User: A phenylalanine sits at the end of a strand in this site on an acyl-CoA thioester hydrolase from Actinomycetes. What does a 70-residue minibinder need to fit there?

The target is MDPSPDRCGPATTLAPVKDTSSGSIPTDLDSVELQLRWGDLDTNHHVNNVQFARLFEEARVRTVTRWFATQGRSTGAFHLARQEIEFVAPLYYGPEPVTAKVWISRLGTSSFDFGSELRDGKGNLVGLCETTGVMIDPETGGTRPVPDAVRDLLEAKMADPVPFRRRA

The starting binder is MSIRKLIIEPTRDDGDDPTPYADMSSFNDIKGFDLADVIPDADAPVTEVTREATDPDGNPVTVTVTVIRD

Co-folded model of the target and the binder:
């Protein structure tokens, strides 16, 4: 008797997730290096808030592209439903690249959250970001479940929720 | 006041019709929206700005930006 196709449904729905709920962002997350440009600075020599947002966007796009390119797959269509950025410390211009880590902080039926952190060239945390994507059926434009192949890849990238500052 | 947090929420009004397909994996694909233009130079602890924009197919998208300051 063949055990493969008849059992995919329950395993897909109830498969154990990797235990990454230990309360911190793991040190082995996928990361990208981003160059700062002089034009990204405000008059106080900090990267301004708009350019901060664009750094997170670039990091997410590059990371997700790399995830799916190495698997020969595509995410399928999704749209951003929400982005939340917390500015932790000023980011100054410098010759060293900044480093962003990107992971999956939540995976639901049709939606998922990217978690991200940004560190300056000295390793100091300067920003945190959480971005929500919703899977879209390209034919109807409506919401649809994350396909199984995409879900498996995203599950492999899960880690703890973004550690936004709690209220005092 | 320094900016502590930005919250950016694009939304669509589809009524009874399905929303048109658009790949919005990046805000670069939203036409008529520029984040620099929607962060108000204000001294309020929380401000919210809403802009009407379009996706790459020309369909309407509403973008709400909430700014939280120290």
């Amino acid at each position: 008797m063949d055990p493969s196709p008849d059992r995919c449904g329950p395993a897909t729905t109830l498969a154990p997730v990797k235990d990454t709920s230990s309360g911190s962002i793991p040190t082995d997350l996928d990361s990208v290096e981003l160059q700062l440009r002089w034009g990204d600075l405000d008059t106080n020599h900090h990267v301004n808030n708009v350019q901060f947002a664009r750094l997170f966007e670039e990091a997410r796009v590059r990371t997700v592209t790399r995830w799916f390119a190495t698997q020969g797959r595509s995410t399928g269509a999704f749209h951003l439903a929400r982005q939340e950025i917390e500015f932790v410390a000023p980011l100054y211009y410098g010759p060293e690249p900044v480093t962003a880590k990107v992971w999956i902080s939540r995976l639901g039926t049709s939606s998922f959250d990217f978690g991200s952190e940004l560190r300056d060239g000295k390793g100091n945390l300067v920003g945190l970001c959480e971005t929500t994507g919703v899977m879209i059926d390209p034919e109807t434009g409506g919401t649809r479940p994350v396909p199984d192949a995409v879900r498996d890849l995203l599950e492999a990238k899960m880690a703890d929720p973004v550690p936004f500052r709690r209220r005092a | 006041m320094s900016i502590r947090k930005l919250i950016i929420e694009p939304t669509r009004d589809d009524g009874d019709d399905p929303t048109p397909y658009a790949d919005m994996s990046s805000f670069n694909d939203i036409k008529g929206f520029d984040l620099a233009d929607v962060i108000p130079d204000a001294d309020a602890p929380v401000t919210e700005v809403t802009r009407e924009a379009t996706d790459p197919d020309g369909n309407p998208v509403t973008v709400t930006v909430t700014v939280i300051r120290d």

Expert: The binder's first strand pairs with the target's backbone at that residue, Phe87, and at Ile85 and Gln83, while a binder loop reaches the target's Glu57, Arg60 and Leu80. All structures and outcomes here are model predictions, so experiments might show something different. Each candidate is compared with the template, meaning the best design so far.

User: What does p.Lys5Phe do in that first strand?

Expert: It ranks far worse. Binder Lys5 lies against target Glu84 and Glu86, forming a salt bridge with Glu84. Phenylalanine gives up that bridge and meets target Glu86, Phe164 and Arg166 as the pose shifts, and binder Ile7 leaves target Arg82. A positive charge probably suits this acidic patch, and lysine stays.

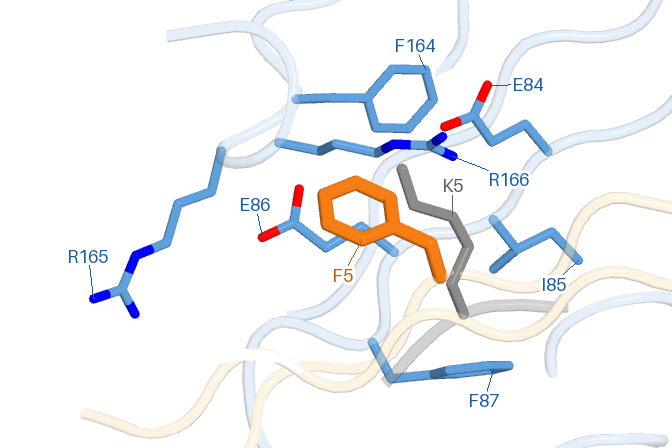
The p.Lys5Phe swap, with the old side chain gray, the new one orange, and target residues including Glu84, Glu86 and Phe164 blue. Throughout, dashed lines are the polar contacts of just the one model drawn; the description keeps to bonds found in a majority of the models.

User: And p.Met24Gly, in the loop?

Expert: Predicted affinity is about the same, so the template stands. Methionine only grazes target Phe78 and Leu80, and glycine grazes Val61 and Phe78, suggesting that this side chain contributes little.

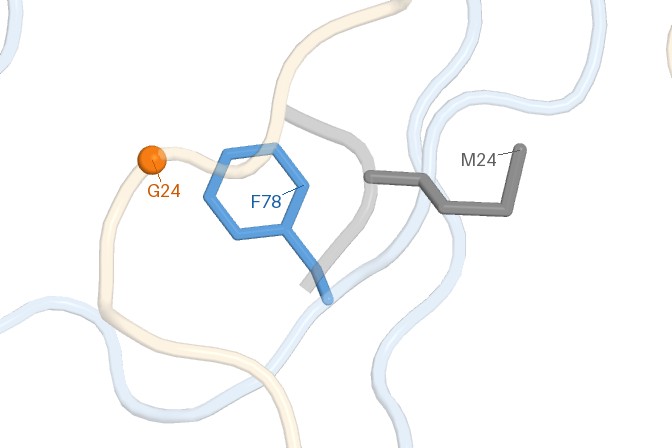
The p.Met24Gly swap near target Phe78, with the old binder laid onto the new pose.

User: What about p.Ile3Thr/p.Arg4His/p.Phe27Gly?

Expert: This candidate is less likely to bind, by the model, and is dropped. Binder position 3 keeps target Phe87 but loses Asn49, and position 4 loses its salt bridge to target Glu86. Glycine gives up the packing against target Leu80 and Gln83, and the neighboring serines lose their hydrogen bonds to target Arg60 and Glu57. A loosened loop is plausible, but no swap is isolated.

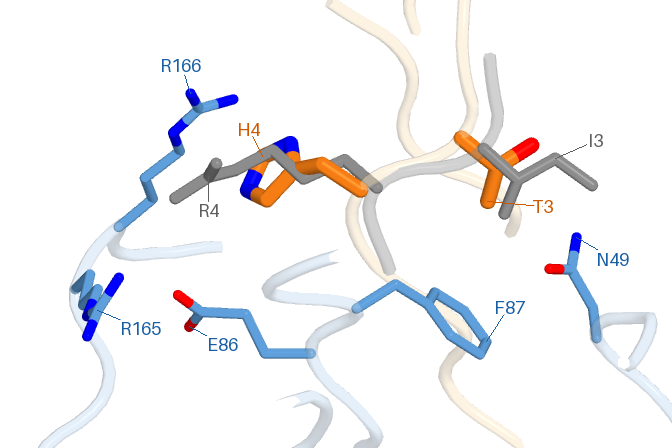
The p.Ile3Thr/p.Arg4His swaps beside target Asn49, Glu86 and Phe87.

User: How does p.Arg4Glu/p.Ile7Val/p.Glu9Ser fare?

Expert: It ranks about level and is not adopted. Binder Glu4 now faces a like charge at target Glu86 but gains a salt bridge to Arg166. Valine covers target Arg82 and Glu84 as isoleucine does, while Ser9 forfeits the binder's bridge to Arg82. These changes may offset each other, or each may be minor.

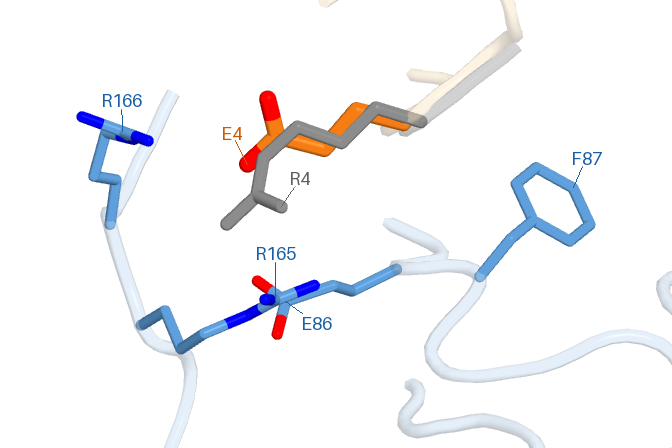
The p.Arg4Glu swap among target Glu86, Phe87, Arg165 and Arg166.

User: And p.Arg4Glu/p.Tyr21Phe/p.Ser26Thr?

Expert: Predicted binding is essentially unchanged, and the template remains. Binder Glu4 has no salt bridge here but retains the backbone hydrogen bond to target Phe87. In the binder loop, Phe21 gains contact with target His79, and Thr26 rests against target Glu57 while preserving the hydrogen bond to it. The added contacts bring no net benefit.

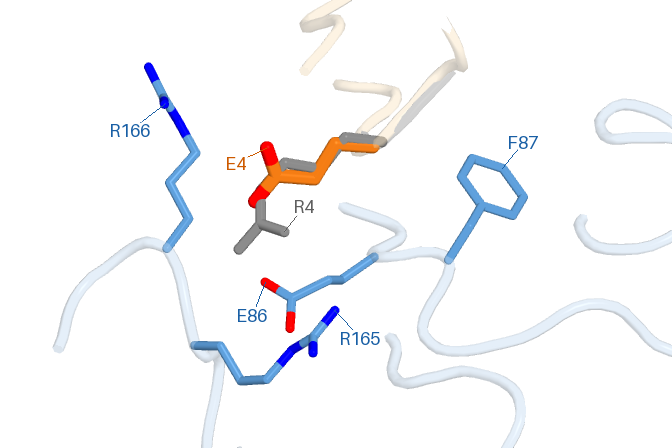
The p.Arg4Glu swap in this combination, with target Glu86, Phe87 and Arg165.

User: What happens with p.Leu6Tyr/p.Glu9Phe/p.Leu35Ile?

Expert: It is far inferior by the score and is discarded. In the template, binder Leu6 touches target Phe87, Glu9 pairs with target Arg82, and Leu35 meets target Val50. The candidate cannot be placed reliably, so its contacts are unknown. Tyrosine may be too bulky at position 6, though either other swap could be responsible.

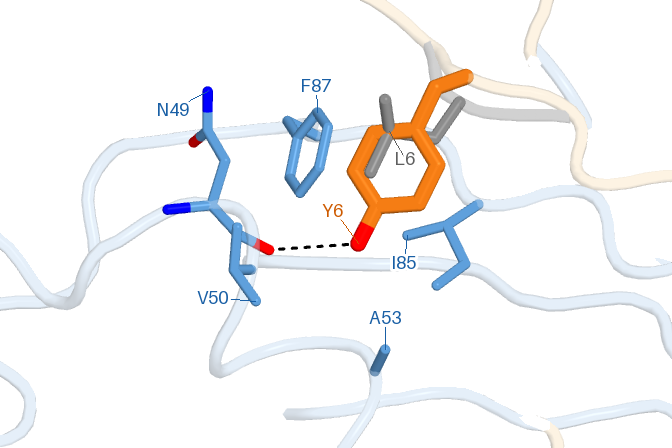
The p.Leu6Tyr swap with target Asn49, Val50, Ala53, Ile85 and Phe87.

User: How about p.Leu6Ala/p.Ile7Phe/p.Asp34Glu?

Expert: Predicted affinity decreases sharply, so none of these is kept. Binder Ala6 still meets target Ile85 and Phe87, and Phe7 still lies on target Arg82 and Glu84. Position 34 loses a faint touch on target Arg54, and binder Glu9 loses its salt bridge. These modest contact changes do not explain so large a drop.

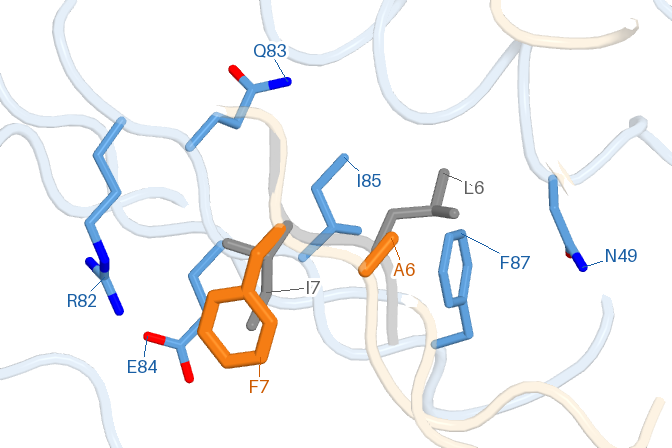
The p.Leu6Ala/p.Ile7Phe swaps opposite target Arg82, Glu84, Ile85 and Phe87.

User: What does p.Leu6Ile/p.Tyr21Thr/p.Asp23Ser do?

Expert: It is predicted to strengthen binding and becomes the template. Binder Ile6 preserves leucine's backbone bond to target Ile85 and its packing against Phe87. Binder Thr21 brushes target Pro138 and Gly141, where tyrosine has no lasting contact. Binder Ser23 settles against target Ala77 and hydrogen-bonds to the backbone of Phe78, a residue that aspartate only skims. Smaller polar side chains may let the loop sit closer, but the credit belongs to the three swaps together.

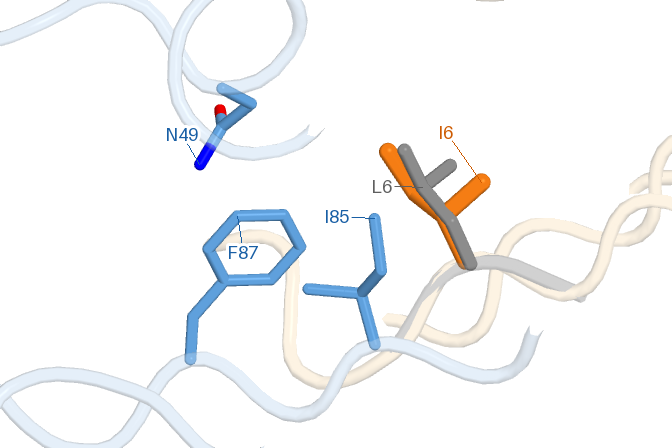
The p.Leu6Ile swap beside target Asn49, Ile85 and Phe87.

User: On that template, what about p.Thr21Ser?

Expert: It ranks about the same, so threonine stays. Serine replaces a light touch with a hydrogen bond to target His79 and a backbone bond to Pro138. Binder Arg12 meanwhile loses its own bond to His79, so the gains may partly be an exchange.

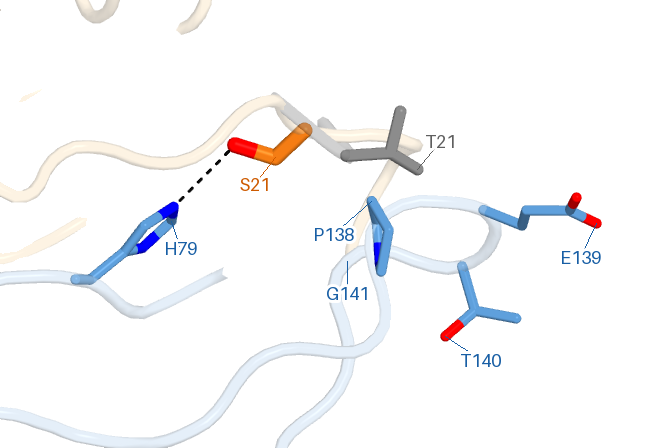
The p.Thr21Ser swap near target His79, Pro138 and Gly141.

User: And p.Ile6Lys?

Expert: The binder is far less likely to bind, by the model, and isoleucine stays. The backbone bond to target Ile85 survives, but packing against Phe87 disappears and the pose shifts. Binder Arg12 also leaves target His79, and binder Ser23 leaves target Ala77. This single swap suggests that position 6 needs a nonpolar side chain against the aromatic ring, where a charge would be poorly hydrated.

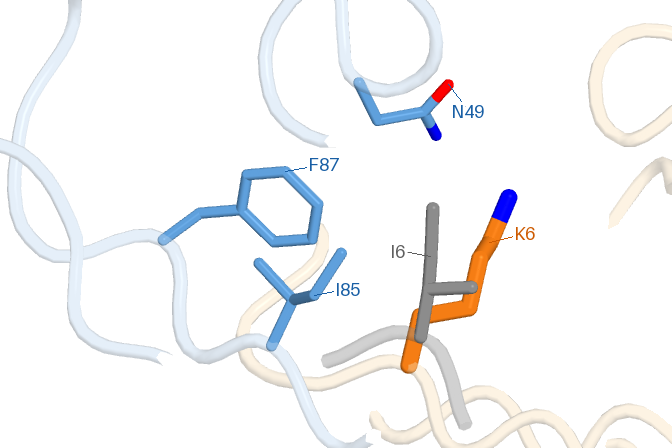
The p.Ile6Lys swap with target Asn49, Ile85 and Phe87.

User: What comes of p.Pro20Tyr?

Expert: Predicted affinity holds steady, and the swap is not carried forward. This loop proline just reaches target Gly141, whereas tyrosine lies against both His79 and Gly141. Covering more surface here apparently adds little.

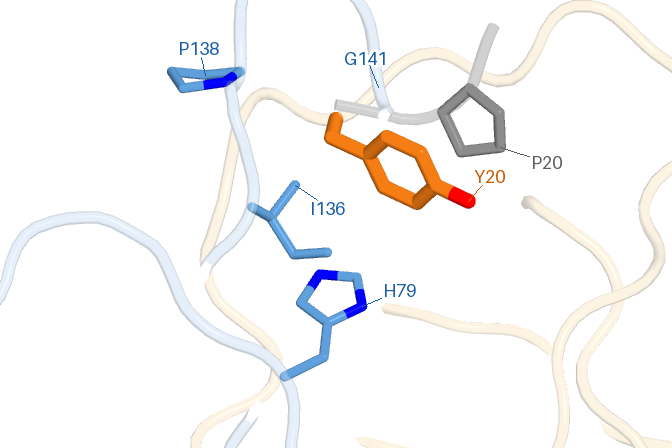
The p.Pro20Tyr swap near target His79, Ile136, Pro138 and Gly141.

User: How does p.Arg4Asp do alone?

Expert: It is comparable by the score, leaving the template as it is. Aspartate sits near the like charge of target Glu86, yet keeps arginine's backbone bond to Phe87. Tolerance of a reversed charge suggests that this strand position works mainly through its backbone.

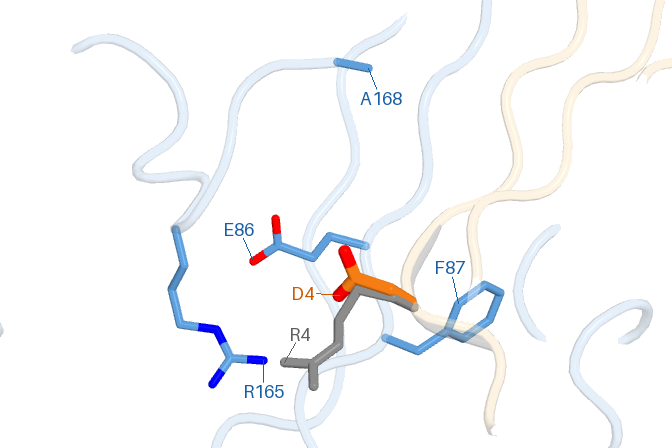
The p.Arg4Asp swap beside target Glu86, Phe87 and Arg165.

User: And p.Arg4Thr/p.Ile7Val/p.Ser26Leu?

Expert: This ranks about even and is not adopted. Both strand positions keep their contacts. Binder Leu26 bonds to target Glu57 through its backbone and adds packing against Leu80 and Gln83. The pose shifts, with binder Met24 gaining target Arg60, Val61 and Val64, while the loop loses its hydrogen bonds to target Phe78. One loop arrangement seems to substitute for another.

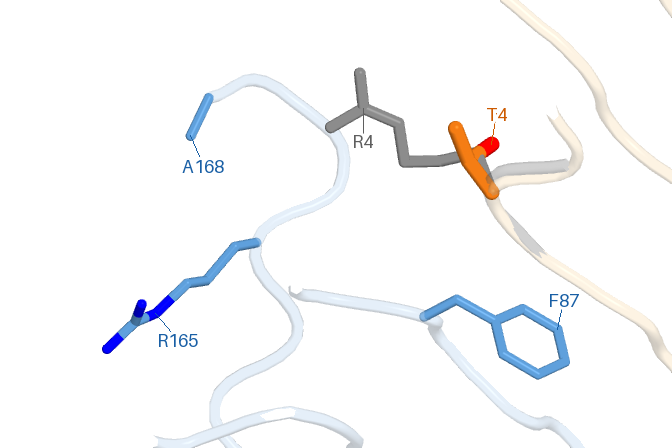
The p.Arg4Thr swap near target Phe87, Arg165 and Ala168.

User: What about p.Pro10Lys, further along the strand?

Expert: It is predicted to weaken binding, so proline remains. Proline rests on target Ala81, whereas lysine hydrogen-bonds to the backbones of Leu80 and Ala81. However, binder Arg12 stops packing against target His79, and binder Ser23 loses target Ala77 and Phe78. The new bonds may come at the expense of the surrounding fit.

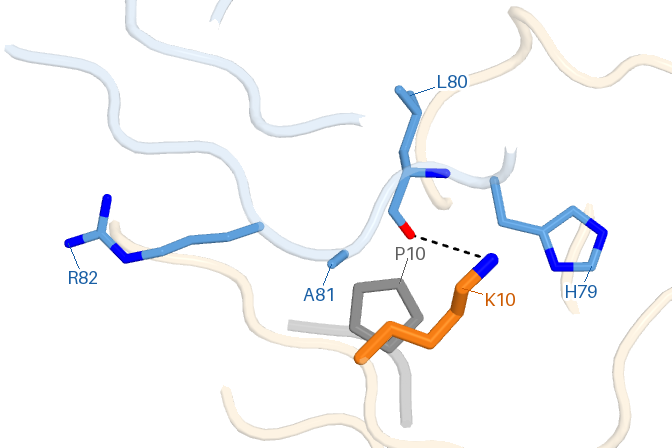
The p.Pro10Lys swap opposite target His79, Leu80, Ala81 and Arg82.

User: How does p.Ile3Thr/p.Lys5Glu/p.Pro10Met fare?

Expert: It ranks far worse and is set aside. No dependable pose emerges to compare with the template, where these positions contact target Asn49, Phe87, Glu84, Glu86 and Ala81. Glutamate at binder position 5 could be repelled by the two target glutamates, although the other swaps cloud that inference.

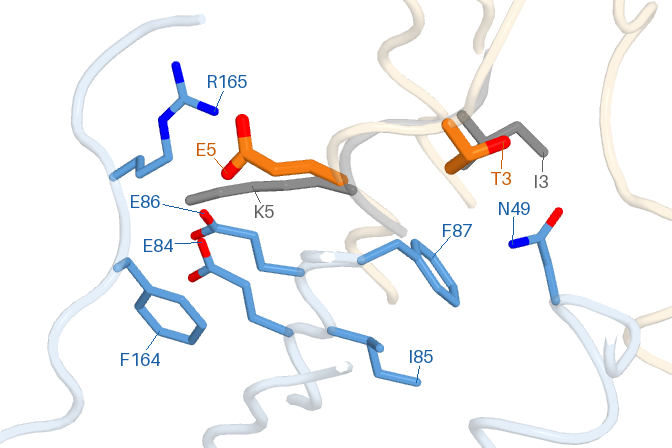
The p.Ile3Thr/p.Lys5Glu swaps laid onto the template's pose, with target Asn49, Glu84, Glu86 and Phe87.

User: What happens with p.Ile8Ser/p.Ser25Trp/p.Ile39Met?

Expert: Predicted affinity decreases, and the template stands. Binder position 8 keeps its backbone bond to target Gln83, and position 39 still only skims target Val50. Tryptophan loses serine's backbone bond to target Arg60 and most of its contact with Phe78, while binder Ser23 slips off target Ala77. The large ring may fit the loop poorly, but its effect is not isolated.

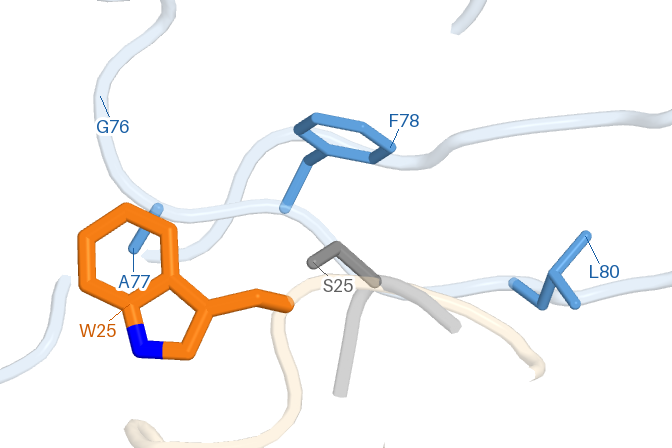
The p.Ser25Trp swap near target Gly76, Ala77, Phe78 and Leu80.

User: And p.Phe27Ile?

Expert: This candidate is more likely to bind, by the model, and becomes the template. Isoleucine keeps the packing against target Leu80, gives up Gln83, and gains a hydrogen bond from its backbone to Glu57. Elsewhere, binder Pro10 reaches target Leu80, binder Pro20 meets target Glu139, and binder Arg12 moves its hydrogen bond from target His79 to the backbone of Gly141. A more compact hydrophobic side chain plausibly lets the loop seat better.

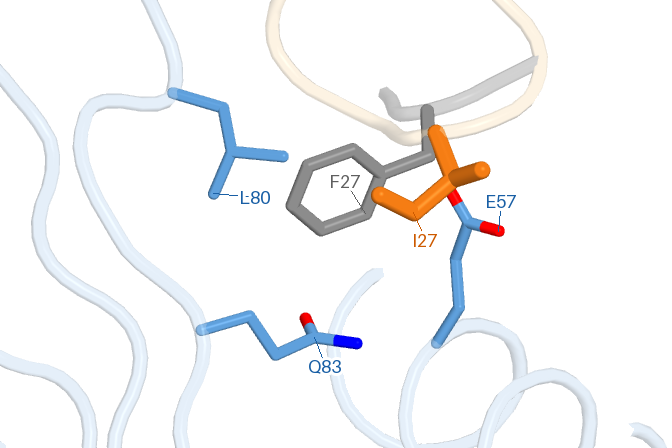
The p.Phe27Ile swap with target Glu57, Leu80 and Gln83.

User: Which design is best overall?

Expert: The one carrying p.Leu6Ile/p.Tyr21Thr/p.Asp23Ser/p.Phe27Ile, which ranks far better than the start and has a confidently predicted interface.

Its sequence is MSIRKIIIEPTRDDGDDPTPTASMSSINDIKGFDLADVIPDADAPVTEVTREATDPDGNPVTVTVTVIRD

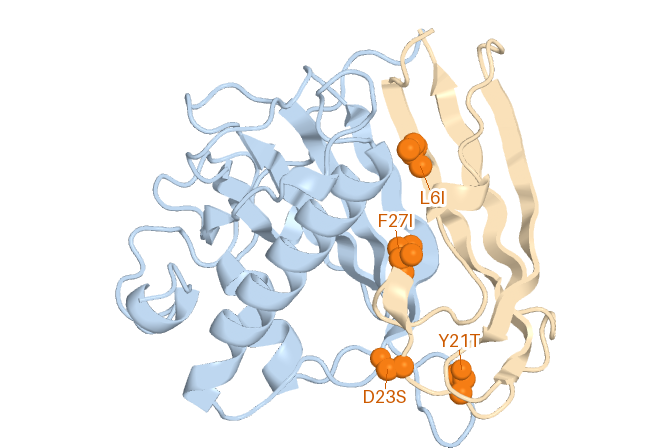
The whole final complex, with the target pale blue, the binder pale orange, and side chains that differ from the start as orange spheres.

User: So what does this target want from a binder?

Expert: The predictions favor a strand whose positions 4, 6 and 8 pair with the backbone of target Phe87, Ile85 and Gln83. Along it, they favor lysine at 5 beside target Glu84 and Glu86, isoleucine or leucine at 6 against Phe87, and proline over lysine at 10. Binder position 4 accepts varied side chains.

In the binder loop, they favor isoleucine at 27 against target Leu80. Small polar residues at 21 and 23 also appear suitable, though their gain comes only as part of a combination. Extra contacts at 20 or 21 do not by themselves improve the ranking.

The clearest things to avoid are phenylalanine at 5 and lysine at 6. Combined swaps also cast doubt on threonine at 3, glutamate at 5, alanine or tyrosine at 6, tryptophan at 25 and glycine at 27.